# Designing a minibinder against gamma-glutamyl peptidase 2

A lone cysteine sits in the site examined here on gamma-glutamyl peptidase 2 from Arabidopsis thaliana. The site also takes in several loops and a helix that mixes nonpolar and charged side chains.

Target sequence: MVKQIRRYALFQATPDSEFVKEMYGGYFNVFVSAFGDEGEQWDLFRVIDGEFPRDEDLEKYEGFVISGSLHDAFTEEDWIIELCSVCKKLDVMKKKILGICFGHQIICRVRGGKVGRARKGPDIGLGNITIVQDVIKPGDYFDQIESLSIIQCHRDEVLEPPESARVIGFSDKCDVEIFSVEDHLLCFQGHPEYNKEILLEIIDRVHKIKFVEEEILEKAKDSIKKFEPDTQRLHMLCKNFLKGRRTH

The binder is a helical protein of 94 residues, starting from this sequence: MNREELIARAEELLDEAGERQAALFKSEKHKESMRQTNRDMAAIIRATESADMLDAIEDVKDKMGSFEYVFMLDDKAVDMMEEIFNIQDELAAL

Here is the predicted structure of the unmutated complex.
Amino acid sequence: MVKQIRRYALFQATPDSEFVKEMYGGYFNVFVSAFGDEGEQWDLFRVIDGEFPRDEDLEKYEGFVISGSLHDAFTEEDWIIELCSVCKKLDVMKKKILGICFGHQIICRVRGGKVGRARKGPDIGLGNITIVQDVIKPGDYFDQIESLSIIQCHRDEVLEPPESARVIGFSDKCDVEIFSVEDHLLCFQGHPEYNKEILLEIIDRVHKIKFVEEEILEKAKDSIKKFEPDTQRLHMLCKNFLKGRRTH
Amino acid sequence: MNREELIARAEELLDEAGERQAALFKSEKHKESMRQTNRDMAAIIRATESADMLDAIEDVKDKMGSFEYVFMLDDKAVDMMEEIFNIQDELAAL
């Protein structure tokens, strides 16, 4: 009897940049490298282009990842409305959803929270997330983790988490860095899939066109020189969530 | 370069940037949105009276500097944006 292959889907909410295409073959490969295990099948849906799985195919997936986007999660664009609709179906089905950056905000919106411009302005660089110990139980994915260093690149945030959410982490810049709902929704405002090279390329573009204040960019570059993101730990957290692996 | 030459060059650069951004999308709706965003910025530059140029330049910089716009630039388009900012500085000095 052939063993059933575990299937995961990426909902890619942004086109591939030239840099990511050339260096990694696209964001899909970045995500699969970060969150995939050998022997799995990962399918790409370019939701920004209106590519979604059919309703009858949703059940075949073990879990879903929603990427970051260049677009605002609180708007009424057709593909965003469709994304929210599909996410509501997956939520009812209790399918695992990992929401990243824009995806974090979409899941917040789907569950009735509020999303908007970050109260403390854009956050770009390495950030430190403080884990809220009171909401962490023994055997939780976040068990024995007090803080996480993560790559940040956003200008919107969750302003009000959903009522049903457990707020797991916060930072000096953002009150809701990580939240979960029940056992099947886990969301990060930061980018566990990024590395320093991806972030530095973005900073260089932003710097050349003088989009962000020089002080913010200098702080971002300084953080990259002084600290390392907790990449391996973040990848393992996301994998354990998506695969249903609890620590003991 | 004189004023008209600077404006025409900025229009040319914005038109090419719009086409490069459009190429990132499959949807014709998104492609046209990218083109139109760049045409709107070019129209602001062309319509601006000399006395109002500083305000118009700031409006264009705000649009060009949004995360949505910046993340859709390839390396060549980034160089074009840098040239557009230099043109805007030259126009402001006239």

All structures and binding outcomes described here are computed predictions, not measurements. Each variant changes the baseline, meaning the best binder so far, and its changes carry forward only if it ranks higher.

## The loop after helix 1 and the region around helix 4

Against the target, the variant with phenylalanine 25 to arginine and valine 70 to methionine is predicted to perform worse than the baseline. Binder Phe25 ordinarily rests on target Pro15 and Ile48, while binder Val70 meets target Val206, Ile209 and Phe211. The variant cannot be placed reliably, so its contacts are unknown. A charge on the first nonpolar patch or a longer side chain on the second could be responsible, and neither change is kept.

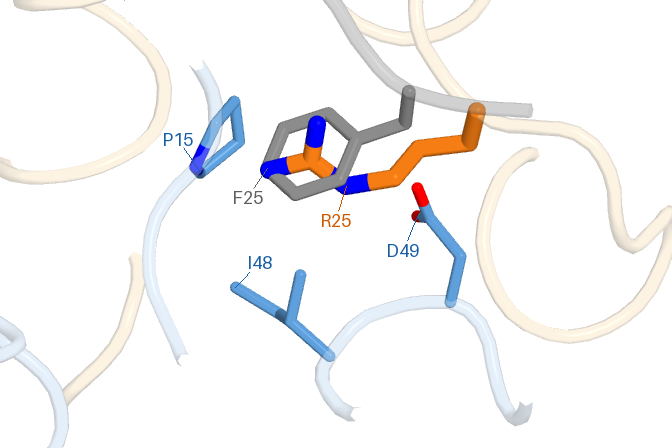
Phenylalanine 25 to arginine, with the old side chain in gray, the new one in orange, and target Pro15, Ile48 and Asp49 in blue. These views use one predicted model apiece and draw its polar contacts as dashes; the discussion ignores those that don't recur across predictions.

Bearing aspartate 75 to glutamate, the binder is expected to bind with about unchanged strength. In helix 5, binder Asp75 hydrogen bonds through its backbone to target Glu18, but its charge lies near both that residue and target Glu201. Glutamate only grazes target Glu18. Any relief from repulsion may be offset by the lost bond and by reduced packing at binder Phe67 and Val70. The baseline keeps aspartate.

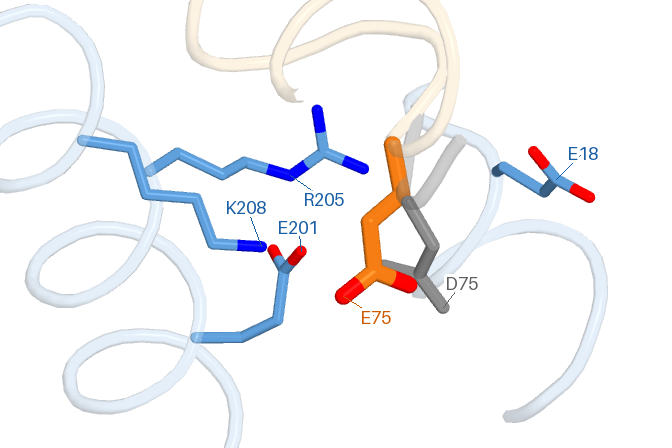
Aspartate 75 to glutamate, with target Glu18, Glu201, Arg205 and Lys208.

The change of lysine 26 to tryptophan is neutral for predicted binding. From the loop after helix 1, binder Lys26 touches target Asp49 and forms a salt bridge with target Glu51, though it sits near the like charge of target Arg46. Tryptophan gives up the bridge and spreads over target Pro15, Arg46, Ile48 and Asp49. This looks like an even trade of charge pairing for packing, and lysine stays.

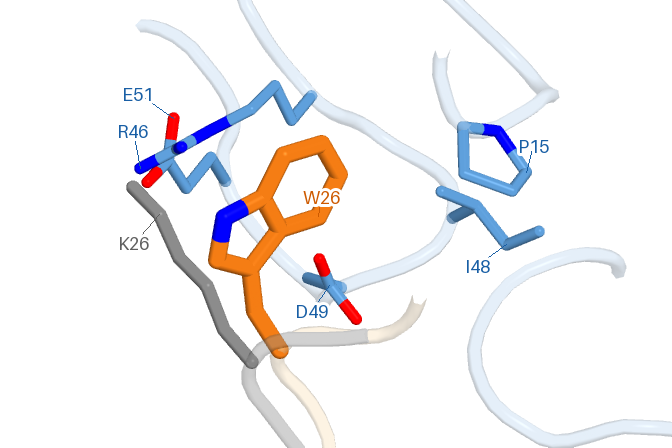
Lysine 26 to tryptophan, with target Pro15, Arg46, Ile48, Asp49 and Glu51.

For the variant with methionine 64 to phenylalanine and valine 70 to glutamine, the modelled interface binds much as before. Binder Met64, in helix 3, only brushes target Ile209, and phenylalanine finds no lasting partner. The polar Gln70 of the binder leaves valine's nonpolar patch and lies loosely by target Leu70 and His71. The binder shifts, and new backbone hydrogen bonds to target Arg205 and Glu18 may compensate. Neither change carries forward.

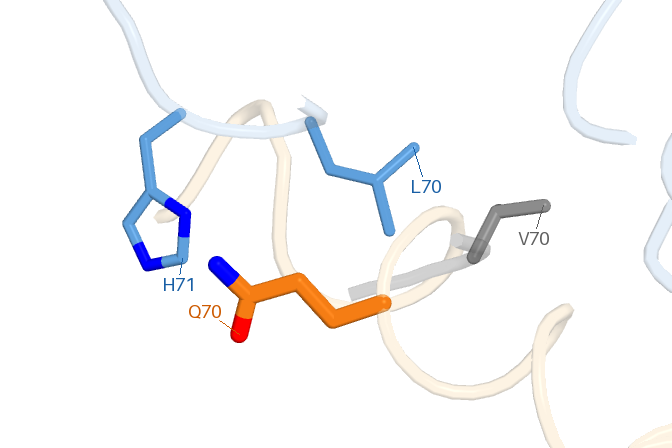
Valine 70 to glutamine, with the old binder overlaid on the new pose beside target Leu70 and His71.

## The turns at either end of helix 4

Once serine 66 is changed to glycine, the binder is predicted to grip the target far more tightly than the baseline does. Either residue, in the loop before helix 4, only skims target Arg155 and Phe211. Nearby, binder Phe67 gains target Cys153 and Val206 while leaving Arg155, and binder Lys61 hydrogen bonds to the backbone of target Lys210, although binder Val70 and Phe71 lose some packing. Glycine allows backbone angles that serine disfavors, which may let helix 4 seat better. Gly66 joins the baseline.

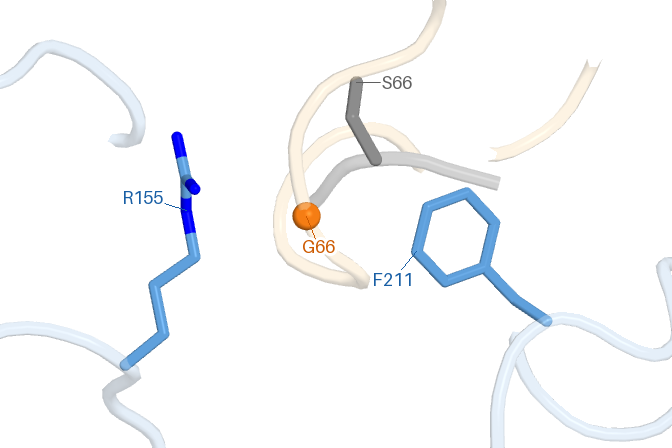
Serine 66 to glycine, with target Arg155 and Phe211.

Against the target, the glycine 65 to tyrosine variant is computed to perform worse than this new baseline. Binder Gly65 lightly touches target Arg155 and Phe211, and tyrosine makes similarly faint contact with target Leu70 and Arg155. Binder Phe71 picks up target Val206, but binder Phe67 loses target Pro122, Cys153 and Val206. The turn probably needs glycine's small size or flexibility here too, and the baseline retains it.

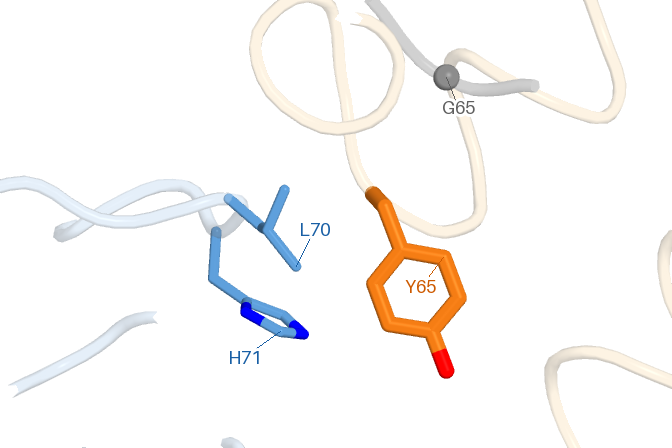
Glycine 65 to tyrosine, with the old binder overlaid on the new pose beside target Leu70 and His71.

Bearing aspartate 75 to proline, the binder is predicted to bind less strongly. In the current baseline, Asp75 has a salt bridge with target Arg205 as well as its backbone hydrogen bond to target Glu18. Proline, with neither a charge nor an amide hydrogen, simply leans on that glutamate, and binder Leu73 also loses its backbone bond to target Arg205. These polar losses may explain why proline costs more than the earlier glutamate did. The change is dropped.

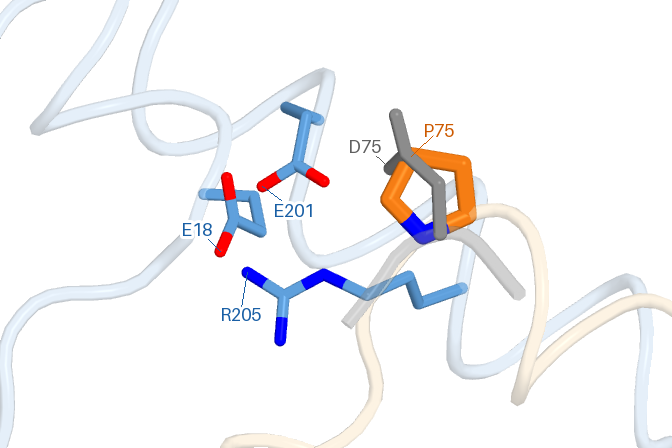
Aspartate 75 to proline, with target Glu18, Glu201 and Arg205.

## The cysteine pocket and the neighboring target helix

The change of phenylalanine 67 to tryptophan hurts predicted binding. At the start of helix 4, binder Phe67 occupies a largely nonpolar pocket formed by target Pro122, Ile124, Cys153, His154, Val206, Phe211 and Val212. Tryptophan keeps most of these partners but loses target His154 and Val206, suggesting that the larger ring system fits the space less well. Phenylalanine stays.

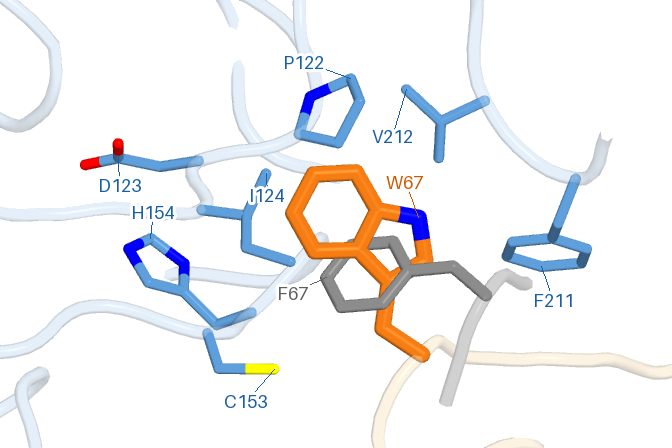
Phenylalanine 67 to tryptophan, with target Pro122, Ile124, Cys153, His154, Phe211 and Val212.

For the variant with valine 78 to leucine and methionine 81 to phenylalanine, the modelled interface binds far better. Both positions lie in helix 5. Binder Leu78 keeps valine's packing against target Arg205 and Lys208 and reaches target Ile209 as well, whereas binder Phe81 touches that isoleucine more lightly than methionine did. Binder Val70 also gains a backbone hydrogen bond to target Arg205 and contact with target Phe211. The larger nonpolar pair may fit the target helix better, but their contributions cannot be separated. Both enter the baseline.

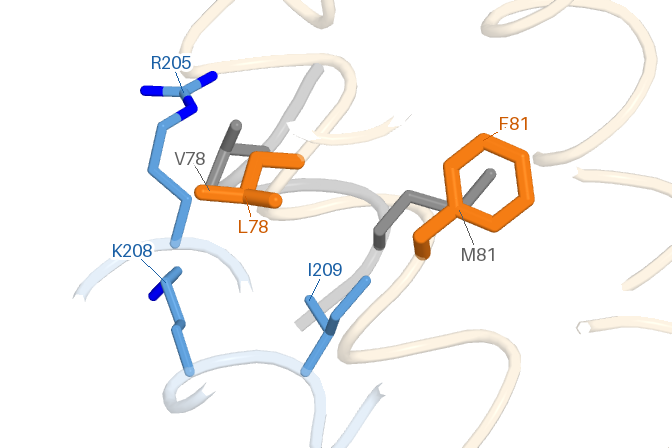
Valine 78 to leucine and methionine 81 to phenylalanine, with target Arg205, Lys208 and Ile209.

## The edge along helix 2

Once histidine 30 is changed to serine, the binder is expected to hold the target more tightly than the baseline does. Binder His30 hydrogen bonds to target Trp79 and the backbone of target Ile48, and lies against both residues. Serine keeps only the bond to that backbone. However, binder Lys26 now rests on target Arg46, and binder Ser27 gains packing and a backbone hydrogen bond with target Asp49. The smaller side chain plausibly lets the adjoining loop settle closer. Ser30 carries forward in the baseline.

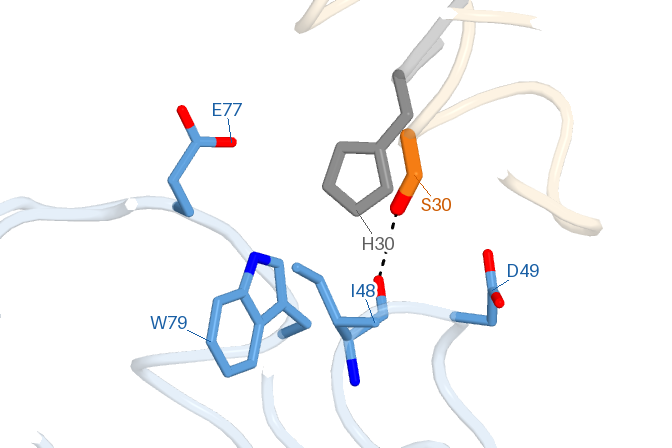
Histidine 30 to serine, with target Ile48, Asp49, Glu77 and Trp79.

## The contact face of helix 4

Against the target, the phenylalanine 67 to valine variant is predicted to fare worse than the baseline. Valine still meets target Ile124, Cys153, Val206 and Phe211 and adds Ile202, but no longer reaches target Pro122, His154, Arg155 or Val212. Binder Lys61, Gly66 and Glu68 lose hydrogen bonds too. Nonpolar character alone seems insufficient without the volume to fill the pocket, and the baseline stands.

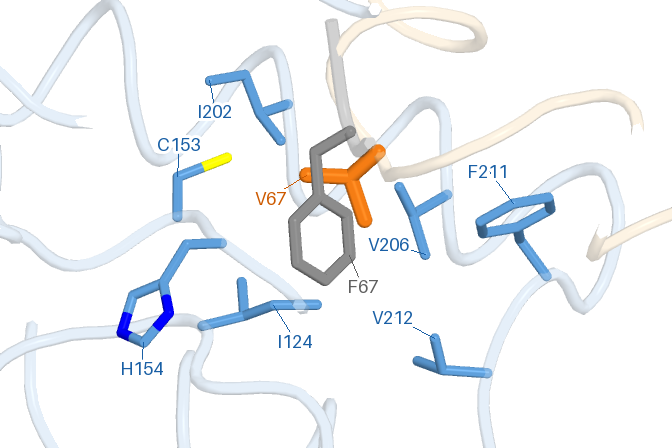
Phenylalanine 67 to valine, with target Ile124, Cys153, His154, Ile202, Val206, Phe211 and Val212.

Bearing methionine 72 to tryptophan, the binder is computed to bind less strongly. Binder Met72 lies against target Pro15 and Leu70, and tryptophan keeps both while adding target Ser17. Yet binder Gly66 loses its backbone bond to target Leu70, and binder Glu68 exchanges hydrogen bonds with target Thr14 and Tyr27 for bonding to target His191. The bulky ring may nudge the start of the helix out of place. Methionine is retained.

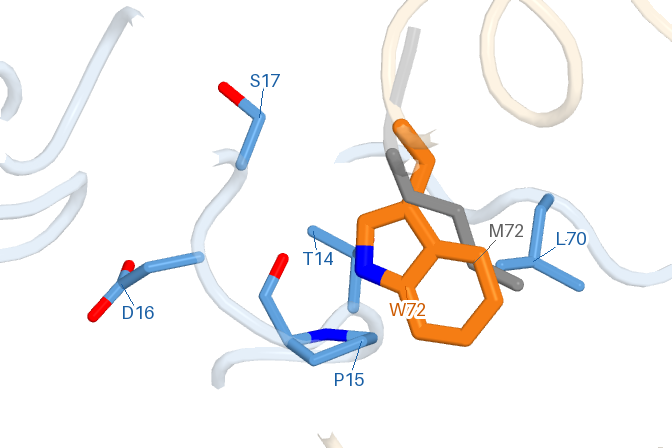
Methionine 72 to tryptophan, with target Thr14, Pro15, Asp16, Ser17 and Leu70.

The change of phenylalanine 67 to aspartate is predicted to hurt binding. Of the ring's partners, aspartate retains just target Cys153 and Val206, and the binder's backbone bonds to target Arg155 and Leu70 disappear. A short, charged side chain probably leaves the pocket underfilled while paying a penalty for shedding water. The change is not kept.

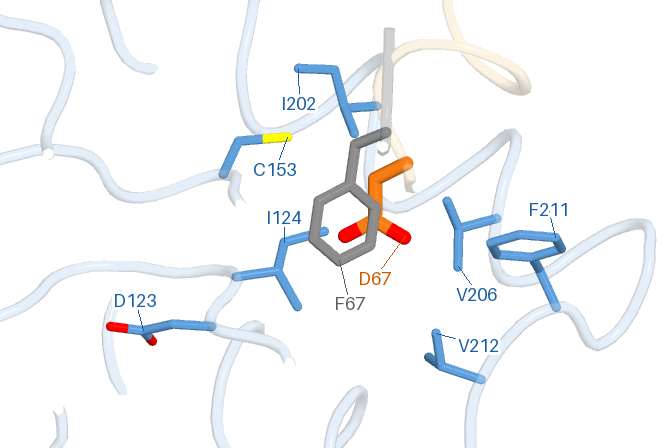
Phenylalanine 67 to aspartate, with target Asp123, Ile124, Cys153, Val206 and Phe211.

For the phenylalanine 71 to asparagine variant, the modelled interface binds about as well as the baseline's. Binder Phe71 nestles among target Ser17, Phe19, Val20, Tyr27, Ile198, Glu201 and Ile202. Asparagine packs only against target Ile202, but hydrogen bonds to target Tyr27 and, through its backbone, to target Arg205. Those bonds may make up for the lost ring. With no clear gain, phenylalanine remains.

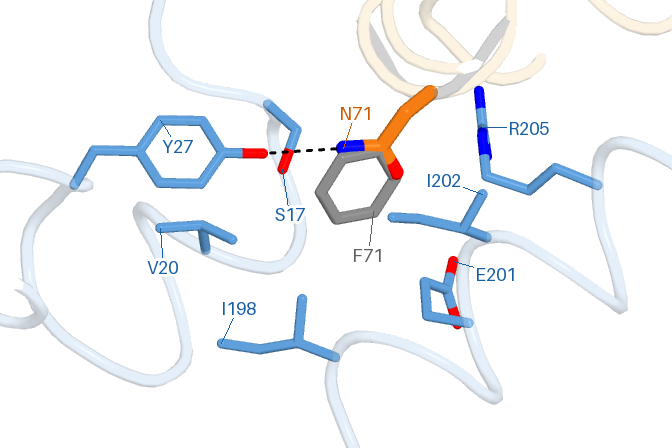
Phenylalanine 71 to asparagine, with target Ser17, Val20, Tyr27, Ile202 and Arg205.

Once phenylalanine 67 is changed to asparagine and glutamate 82 to tryptophan, the binder is expected to grip more loosely than the baseline does. Binder Asn67 keeps only target Val206 from the pocket. In helix 5, binder Trp82 trades glutamate's salt bridge with target Lys208 for packing against target Ile209 and Lys210. The vacated pocket is consistent with the other losses at binder position 67, but either change could contribute, and both are dropped.

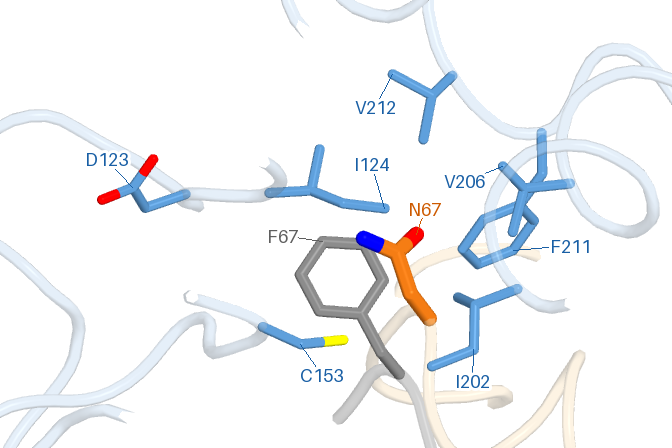
Phenylalanine 67 to asparagine, with target Ile124, Cys153, Val206, Phe211 and Val212.

## The interface as a whole

The best design combines histidine 30 to serine, serine 66 to glycine, valine 78 to leucine and methionine 81 to phenylalanine. It is predicted to bind far better than the start, and its interface is modelled with confidence.

Final sequence: MNREELIARAEELLDEAGERQAALFKSEKSKESMRQTNRDMAAIIRATESADMLDAIEDVKDKMGGFEYVFMLDDKALDMFEEIFNIQDELAAL

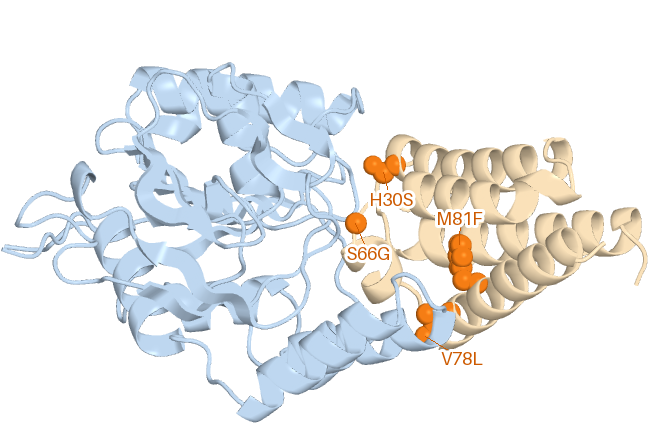
The final complex, with the target in pale blue, the binder in pale orange and side chains that differ from the start as orange spheres.

The predictions favor phenylalanine at binder position 67, filling the pocket around target Cys153; every larger, smaller or polar replacement tried ranks lower. They also favor glycines at binder positions 65 and 66, leucine and phenylalanine together at 78 and 81 against target Ile209, and a small hydrogen-bonding residue at binder position 30. Binder positions 26 and 71 appear more tolerant, accepting either aromatic packing or polar interactions, and position 75 accepts either acid in the starting design.

The predictions argue against tyrosine at binder position 65, tryptophan at 72, proline at 75, and the pairing of arginine at 25 with methionine at 70. Overall, they favor nonpolar side chains sized to the pocket and the target helix, with small residues where the binder's loops approach the surface.